# Antibody Fv variants against the bacterial Pathogenicity locus protein

Target, the Pathogenicity locus protein (residues unprefixed): MPFSKEEKEALIELKGVGPTVIKRFEEIGIHSLEELKQYNAEDIAETVASMLNTTCWKNSPQAKSAINAAISLAKK

Starting Fv (heavy chain H: and light chain L:, each numbered sequentially): VH: QVQLVQSGAEVKKPGASVKVSCKASGYTFTDVDIHWVRQAPGQGLEWMGRITPENGDTKYAPRLQDRVTMTRDTSTSTVYMELSSLRSEDTAVYYCARARRNLLGYWGQGTTVTVSS VL: DVVMTQSPLSLPVTLGQPASISCKSSQSLLSSDDYDDLNWFQQRPGQSPRRLIYWASDDSSGVPDRFSGSGSGTDFTLKISRVEAEDVGVYYCMQNLQFPLTFGQGTRLEIK

The two are predicted to dock like this:
């Protein structure tokens, strides 16, 4: 259940949202804008940090900004 | 629907200038860069440059930077490409394309510019 | 400038058979995000270019499943699993890693 081609193309239009951000969403089980809109950026950043066994995403303002942009797109 | 509609064909003499327009619709004009790509008859694609409509910033291909100017009018959601000091080798189809991350995902229909004496 | 070299430049193919187009770059197209900044475009006769593939292997919306991209670094391939009549045209690779954006010379695909 990856993001659809249309959803992926919409996501990459967002500043800071590139292939890595989309890959992380899918790796933690978020495969659609419908699913994505149910989260907040801090929960996603924490989940990714735990998955990668690192604090880099948890502490990255750039990652959080990109995640927030993606959630905002999903809520439209 | 994202749509880029370009101005009509032009015939010019060497030494003149040409200004091609590209009107955008179906999205927020200031959010996404517009690029220009040209194609001489029977030839490949050549990137000319891009403009960021929000602030008017430009980046031009080094081969053309002395002759090309790109501008925009945010009130009409339109980008313009002007090429000066035209030569016969500037005969081409000129395309505008919308791109985030320089991916060139949406293209205009093309504008034929013919430079002949 | 990054030089993009395509082969073959002319590709006659029997209808229903596979086709493969190679694109090589003069330097690695791998970005800091570990994605390759390589795109494939199709230009049918008389039409504007249309993006088929971005990031070397991601299909654009509305592109038939018979098109696929692969490769990494400097060597990339576009494959058409079964060529159809509507696939006639010229195919271009393009790098978007750095300015100026640069295209390959094009590969003209024809049905023989």
């Amino acid at each position: 259940m990856p993001f659809s081609k249309e959803e992926k193309e919409a996501l990459i239009e967002l500043k800071g949202v590139g292939p890595t951000v989309i890959k992380r969403f899918e790796e933690i089980g978020i495969h659609s804008l419908e699913e994505l809109k149910q989260y907040n950026a801090e929960d996603i950043a924490e989940t990714v940090a735990s998955m990668l066994n690192t604090t880099c995403w948890k502490n990255s303002p750039q990652a959080k900004s990109a995640i927030n942009a993606a959630i905002s797109l999903a809520k439209k | 629907q994202v749509q880029l509609v370009q101005s009509g064909a032009e015939v010019k003499k060497p030494g003149a200038s040409v200004k091609v327009s590209c009107k955008a619709s179906g999205y927020t004009f200031t959010d996404v860069d517009i690029h220009w790509v040209r194609q001489a008859p029977g030839q490949g694609l050549e990137w000319m440059g891009r403009i960021t409509p929000e602030n008017g910033d430009t980046k031009y291909a080094p081969r053309l930077q002395d002759r090309v100017t790109m501008t925009r009018d945010t009130s009409t959601s339109t980008v313009y490409m002007e090429l000066s000091s035209l030569r016969s080798e500037d005969t081409a189809v000129y395309y505008c394309a919308r791109a985030r991350r320089n991916l060139l995902g949406y293209w205009g229909q093309g504008t034929t510019v013919t430079v002949s004496s | 400038d990054v030089v993009m070299t395509q082969s073959p430049l002319s590709l006659p193919v029997t209808l229903g058979q596979p086709a493969s187009i190679s694109c090589k770059s003069s330097q690695s197209l791998l970005s800091s995000d570990d994605y390759d900044d390589l795109n494939w475009f199709q230009q049918r006769p008389g039409q504007s270019p249309r993006r088929l593939i971005y990031w070397a292997s991601d299909d654009s919306s509305g592109v038939p499943d018979r098109f696929s991209g692969s490769g990494s670094g400097t060597d990339f391939t576009l494959k058409i699993s079964r060529v159809e009549a509507e696939d006639v045209g010229v195919y271009y690779c393009m790098q978007n890693l750095q300015f100026p954006l640069t295209f390959g010379q094009g590969t003209r695909l024809e049905i023989k």

All structures and binding effects described here were computed, and none was measured.

## Trial 1: H:R100D + L:Y54L

H:R100D + L:Y54L was strongly disfavored by the calculation relative to the starting design. H:R100, in CDR-H3, had hydrogen-bonded to the target's E13 backbone and rested against E13 and L14, while framework residue L:Y54 had covered E9 and I12. The variant could not be placed reliably. Aspartate may have repelled E13, and leucine may have covered the helix less well, but their effects were not separated.

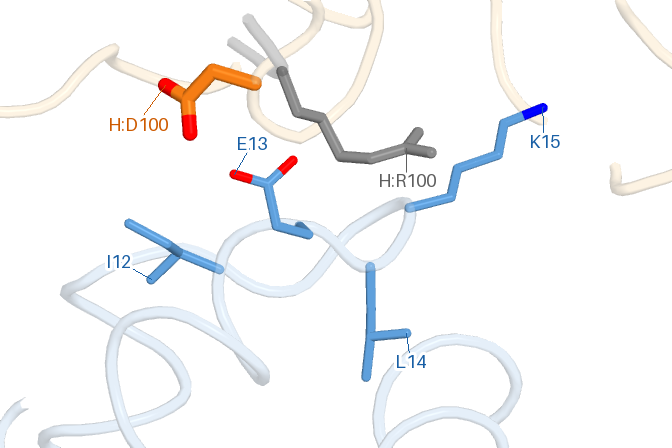
H:R100D, with the old side chain in gray, the new one in orange and target residues I12, E13, L14 and K15 in blue. Here and below, any dashes link polar atoms that lie close in one sampled model; a bond that most other predictions lack is treated as absent in the text.

## Trial 2: L:Y54E

L:Y54E alone had a large negative predicted effect. The tyrosine had lain against E9 and I12, and no dependable pose emerged without it. Glutamate probably removed cover from the hydrophobic I12 while bringing a like charge close to E9.

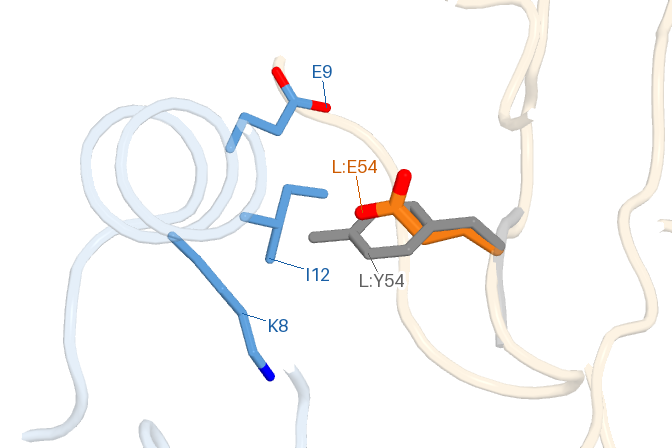
L:Y54E, laid onto the earlier design's pose, beside target K8, E9 and I12.

## Trial 3: H:L103I + L:D58S

H:L103I + L:D58S was predicted to destabilize the complex. H:L103 in CDR-H3 had touched I12, and L:D58 in CDR-L2 had formed a salt bridge with K8. The new contacts were uncertain. Serine cannot supply that charge pairing, and isoleucine branches nearer the backbone than leucine, so either change could have been responsible.

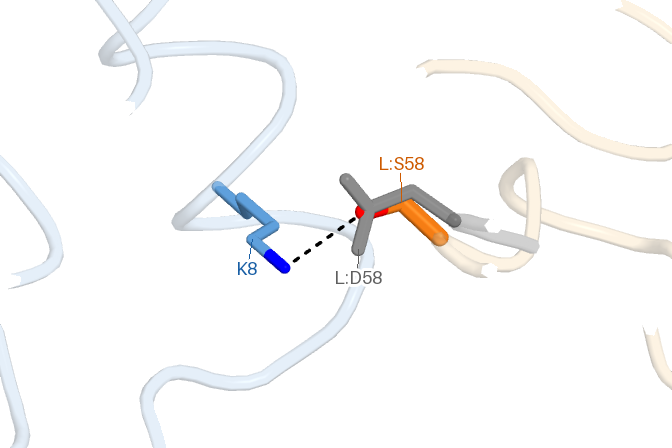
L:D58S beside target K8.

## Trial 4: L:Y35R + L:S61N

The calculation strongly disfavored L:Y35R + L:S61N. L:Y35 in CDR-L1 had leaned on P19 and hydrogen-bonded to its backbone. L:S61 in CDR-L2 had touched E6 and bonded to E9 through its own backbone. With no trustworthy pose, the cause remained open: arginine may have clashed in charge with nearby K23, or asparagine may have disturbed the backbone bond.

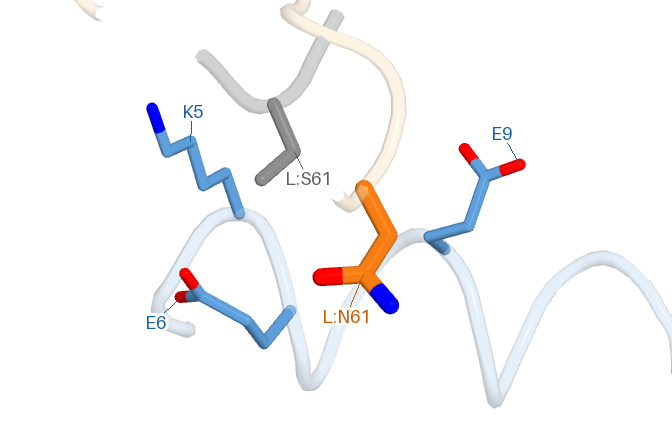
L:S61N with target K5, E6 and E9.

## Trial 5: L:Y35L + L:D59Q

The predicted effect of L:Y35L + L:D59Q was neutral, and the starting design remained the current lead. Leucine kept the P19 packing but lost tyrosine's hydrogen bond. In CDR-L2, glutamine still lay against K5, with a hydrogen bond replacing the salt bridge. Elsewhere, H:R101 gained a hydrogen bond to the I12 backbone, L:S61 gained one to E9, and L:W55 met K8. These additions may have offset the losses.

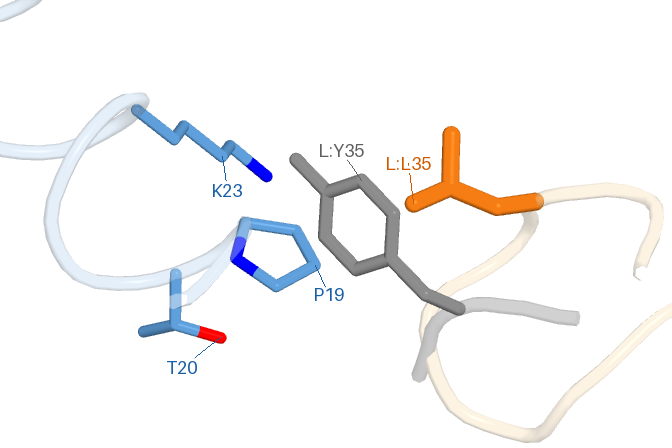
L:Y35L near target P19, T20 and K23.

## Trial 6: H:R98Y + L:Y35E

H:R98Y + L:Y35E had a negative predicted effect. The changes removed the CDR-H3 arginine that had formed a salt bridge with E13 and the ring that had covered P19. The variant's position on the target was unresolved. Either the lost charge pair or a carboxylate facing nonpolar proline could explain the decline.

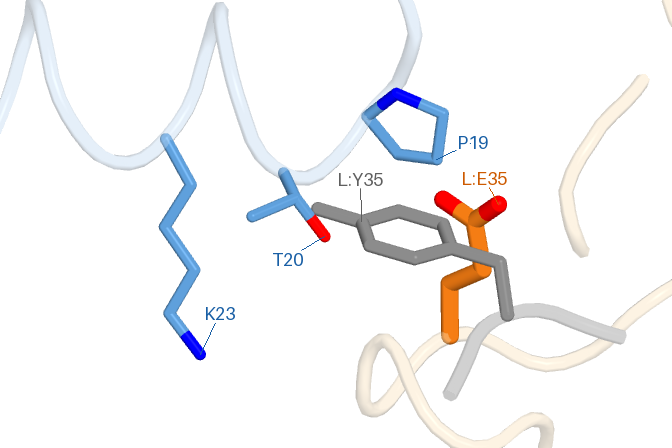
L:Y35E near target P19, T20 and K23.

## Trial 7: H:L103F + L:S60L

H:L103F + L:S60L was disfavored by the calculation. H:L103 had sat against I12, whereas L:S60 in CDR-L2 had only grazed K5 and E9. Both replacements added bulk, so crowding was plausible, although the model gave no reliable arrangement in which to check it.

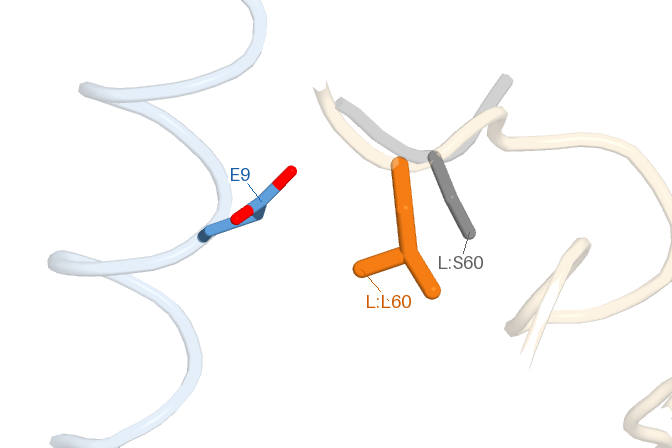
L:S60L beside target E9.

## Trial 8: L:Y35L + L:Y54N

L:Y35L + L:Y54N was predicted to destabilize the complex severely. The tyrosines had contacted P19 and the E9/I12 patch respectively, and their replacements could not be positioned with confidence. Because L:Y35L had been tolerated within the pair in trial 5, suspicion fell on L:Y54N. A small polar amide would probably cover I12 poorly, in keeping with the other losses of this ring.

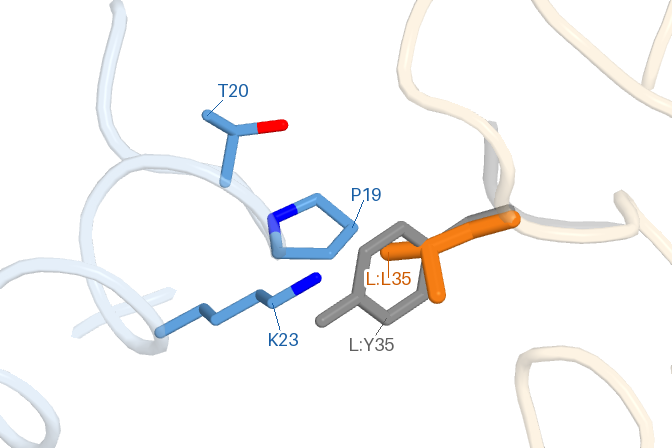
L:Y35L, superimposed on the earlier design's pose, with target P19, T20 and K23.

## Trial 9: H:V32T + L:S60K

For H:V32T + L:S60K, the predicted effect was negative. H:V32 in CDR-H1 had made no consistent target contact, and L:S60 had only brushed K5 and E9. These sparse contacts did not explain the result, and the variant gave no dependable pose.

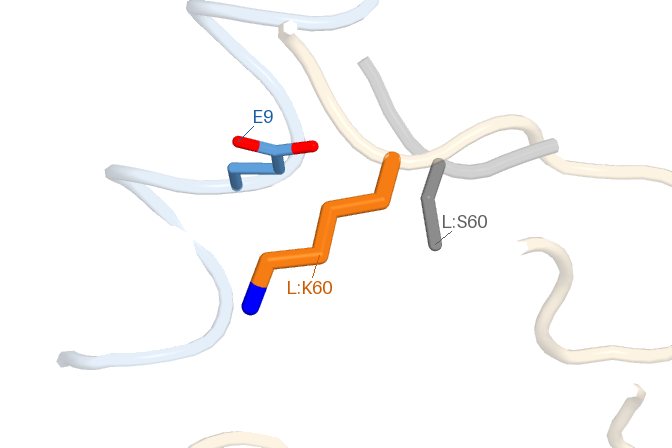
L:S60K beside target E9.

## Trial 10: L:D33E + L:D59Q

L:D33E + L:D59Q was favored by the calculation and became the current lead. In CDR-L1, L:D33 had scarcely reached P19 and T20, whereas glutamate, one methylene longer, hydrogen-bonded to T20. L:Q59 again stayed against K5 and traded the salt bridge for a hydrogen bond. The added reach to T20 was a plausible source of the gain, although neither change was tested alone.

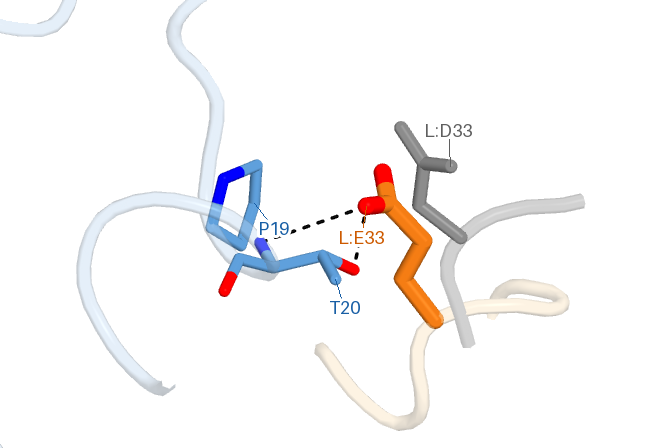
L:D33E with target P19 and T20.

## Trial 11: L:S60Y + L:S61Y

Relative to the new lead, L:S60Y + L:S61Y was predicted to destabilize the complex. L:Y60 settled against E9, which the serine had hardly touched, and L:Y61 kept both the E6 contact and the backbone hydrogen bond to E9. The contacts therefore did not account for the loss, though two large rings may have strained this stretch of CDR-L2.

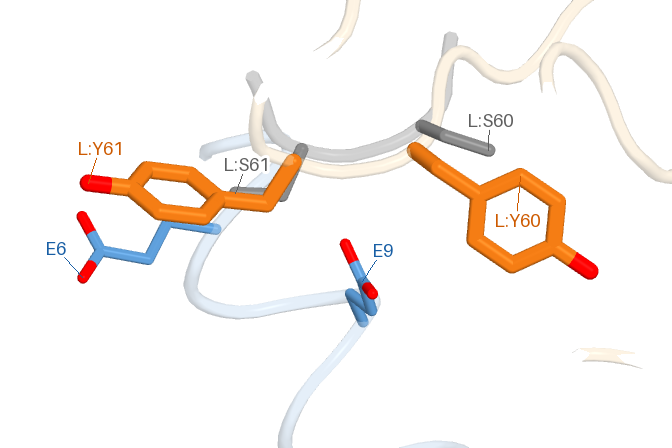
L:S60Y + L:S61Y with target E6 and E9.

## Trial 12: H:Y106W

H:Y106W left predicted stability essentially unchanged and was not kept. This CDR-H3 tyrosine had made only glancing contact with E13, and tryptophan made no persistent contact at all. The position seemed too peripheral for a larger ring to matter.

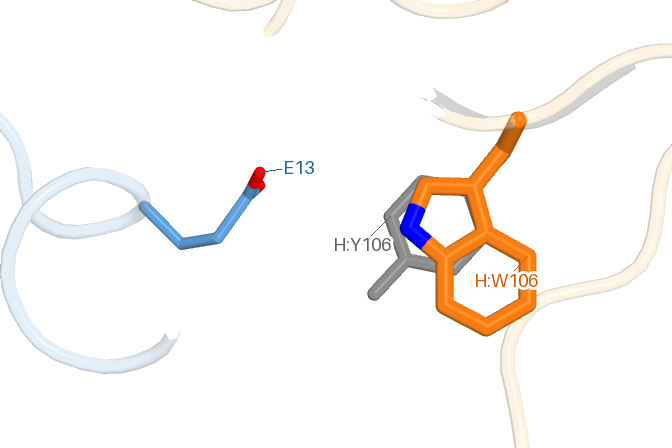
H:Y106W and target E13.

## Trial 13: H:V32F

H:V32F had a large positive predicted effect and joined L:D33E + L:D59Q in the current lead. Where valine had not consistently reached the target, phenylalanine lay against E13. L:S61 also gained a hydrogen bond to E9. The ring probably filled open space beside E13, whose methylene groups offer a packing surface despite the charged tip.

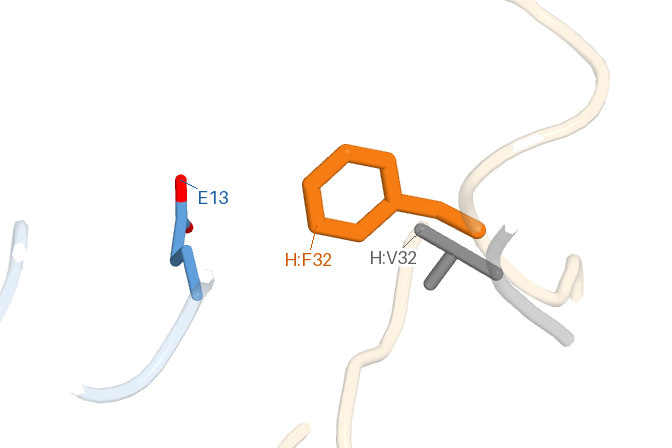
H:V32F beside target E13.

## Trial 14: H:R100W + L:E33M

H:R100W + L:E33M was heavily disfavored by the calculation. In the current lead, H:R100 had hydrogen-bonded to the E13 backbone and lain along E13 and K15. L:E33 had touched P19 and bonded to both the side chain and backbone of T20. No reliable pose was found for the variant. Both replacements were largely nonpolar, so lost hydrogen bonds at either site may have contributed.

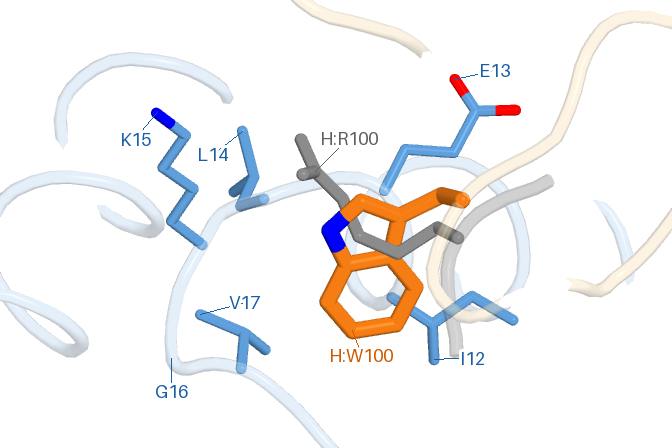
H:R100W with the target stretch from I12 to V17.

## Trial 15: L:Q59E

The calculation was indifferent to L:Q59E, so glutamine stayed. Glutamate turned the hydrogen bond with K5 back into a salt bridge. A polar partner seemed sufficient here, perhaps because framework residue L:D65 already offered K5 a negative charge.

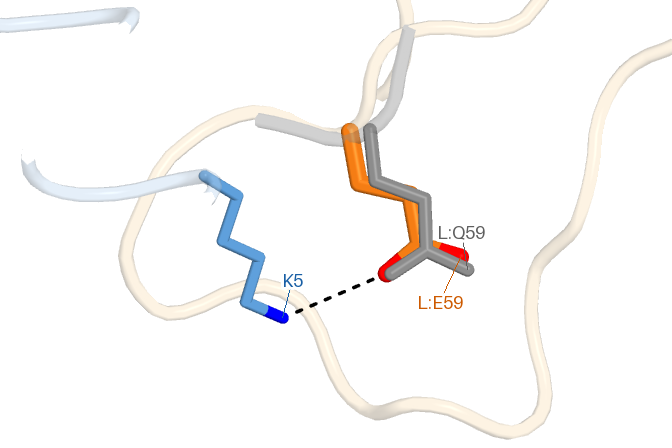
L:Q59E beside target K5.

## Trial 16: H:L104M + L:Y35V

H:L104M + L:Y35V was predicted to stabilize the complex, and both changes were carried forward. Neither leucine nor methionine at H:104, in CDR-H3, made lasting contact with the target. L:Y35 had by then only rested against P19, without its earlier hydrogen bond, and valine preserved that packing. The contacts did not explain the gain or show which change produced it.

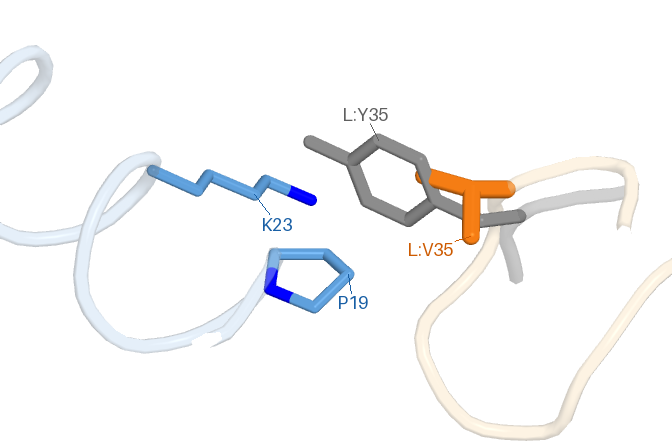
L:Y35V with target P19 and K23.

## The final design

The best design overall carried H:V32F + H:L104M + L:D33E + L:Y35V + L:D59Q. The calculation strongly favored it over the start and modelled its interface with confidence.

Final sequence: VH: QVQLVQSGAEVKKPGASVKVSCKASGYTFTDFDIHWVRQAPGQGLEWMGRITPENGDTKYAPRLQDRVTMTRDTSTSTVYMELSSLRSEDTAVYYCARARRNLMGYWGQGTTVTVSS VL: DVVMTQSPLSLPVTLGQPASISCKSSQSLLSSEDVDDLNWFQQRPGQSPRRLIYWASDQSSGVPDRFSGSGSGTDFTLKISRVEAEDVGVYYCMQNLQFPLTFGQGTRLEIK

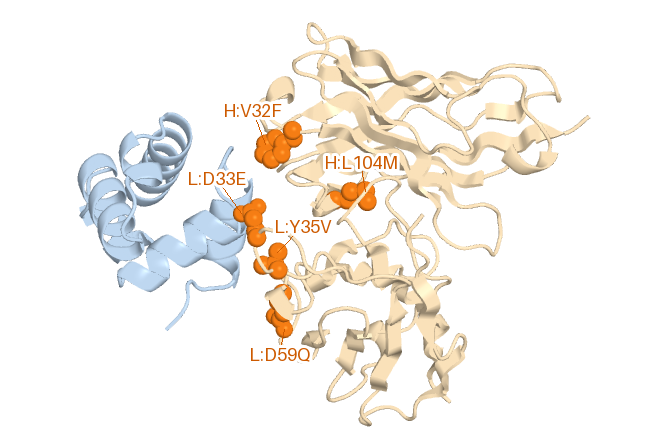
The whole final complex, with the target in pale blue, the binder in pale orange and side chains that differ from the start as orange spheres.

## What this target wants from a binder

The predictions favored complementary charges around a hydrophobic patch on the target's K5–E13 helix. In the final model, L:D65 paired with K5, L:D58 with K8, L:R51 with E9 and H:R98 with E13, while L:Y54 and L:W55 covered I12. The clearest evidence from single changes supported two aromatic residues: tyrosine at L:54, and phenylalanine at H:32 against E13.

Further along the target, the favored design held the E13 backbone and K15 with H:R100, and G18 with H:R101. Glutamate at L:33 was long enough to hydrogen-bond to T20, and a compact nonpolar residue at L:35 sufficed against P19. At L:59, glutamine and glutamate served K5 about equally well.

The predictions argued most consistently against replacing L:Y54 with a nonaromatic residue. They also disfavored variants that removed H:R98, H:R100 or L:D58, altered H:L103, put a charge at L:35, or enlarged L:S60 or L:S61. Those latter cautions all came from paired changes, so each remained provisional for the individual position.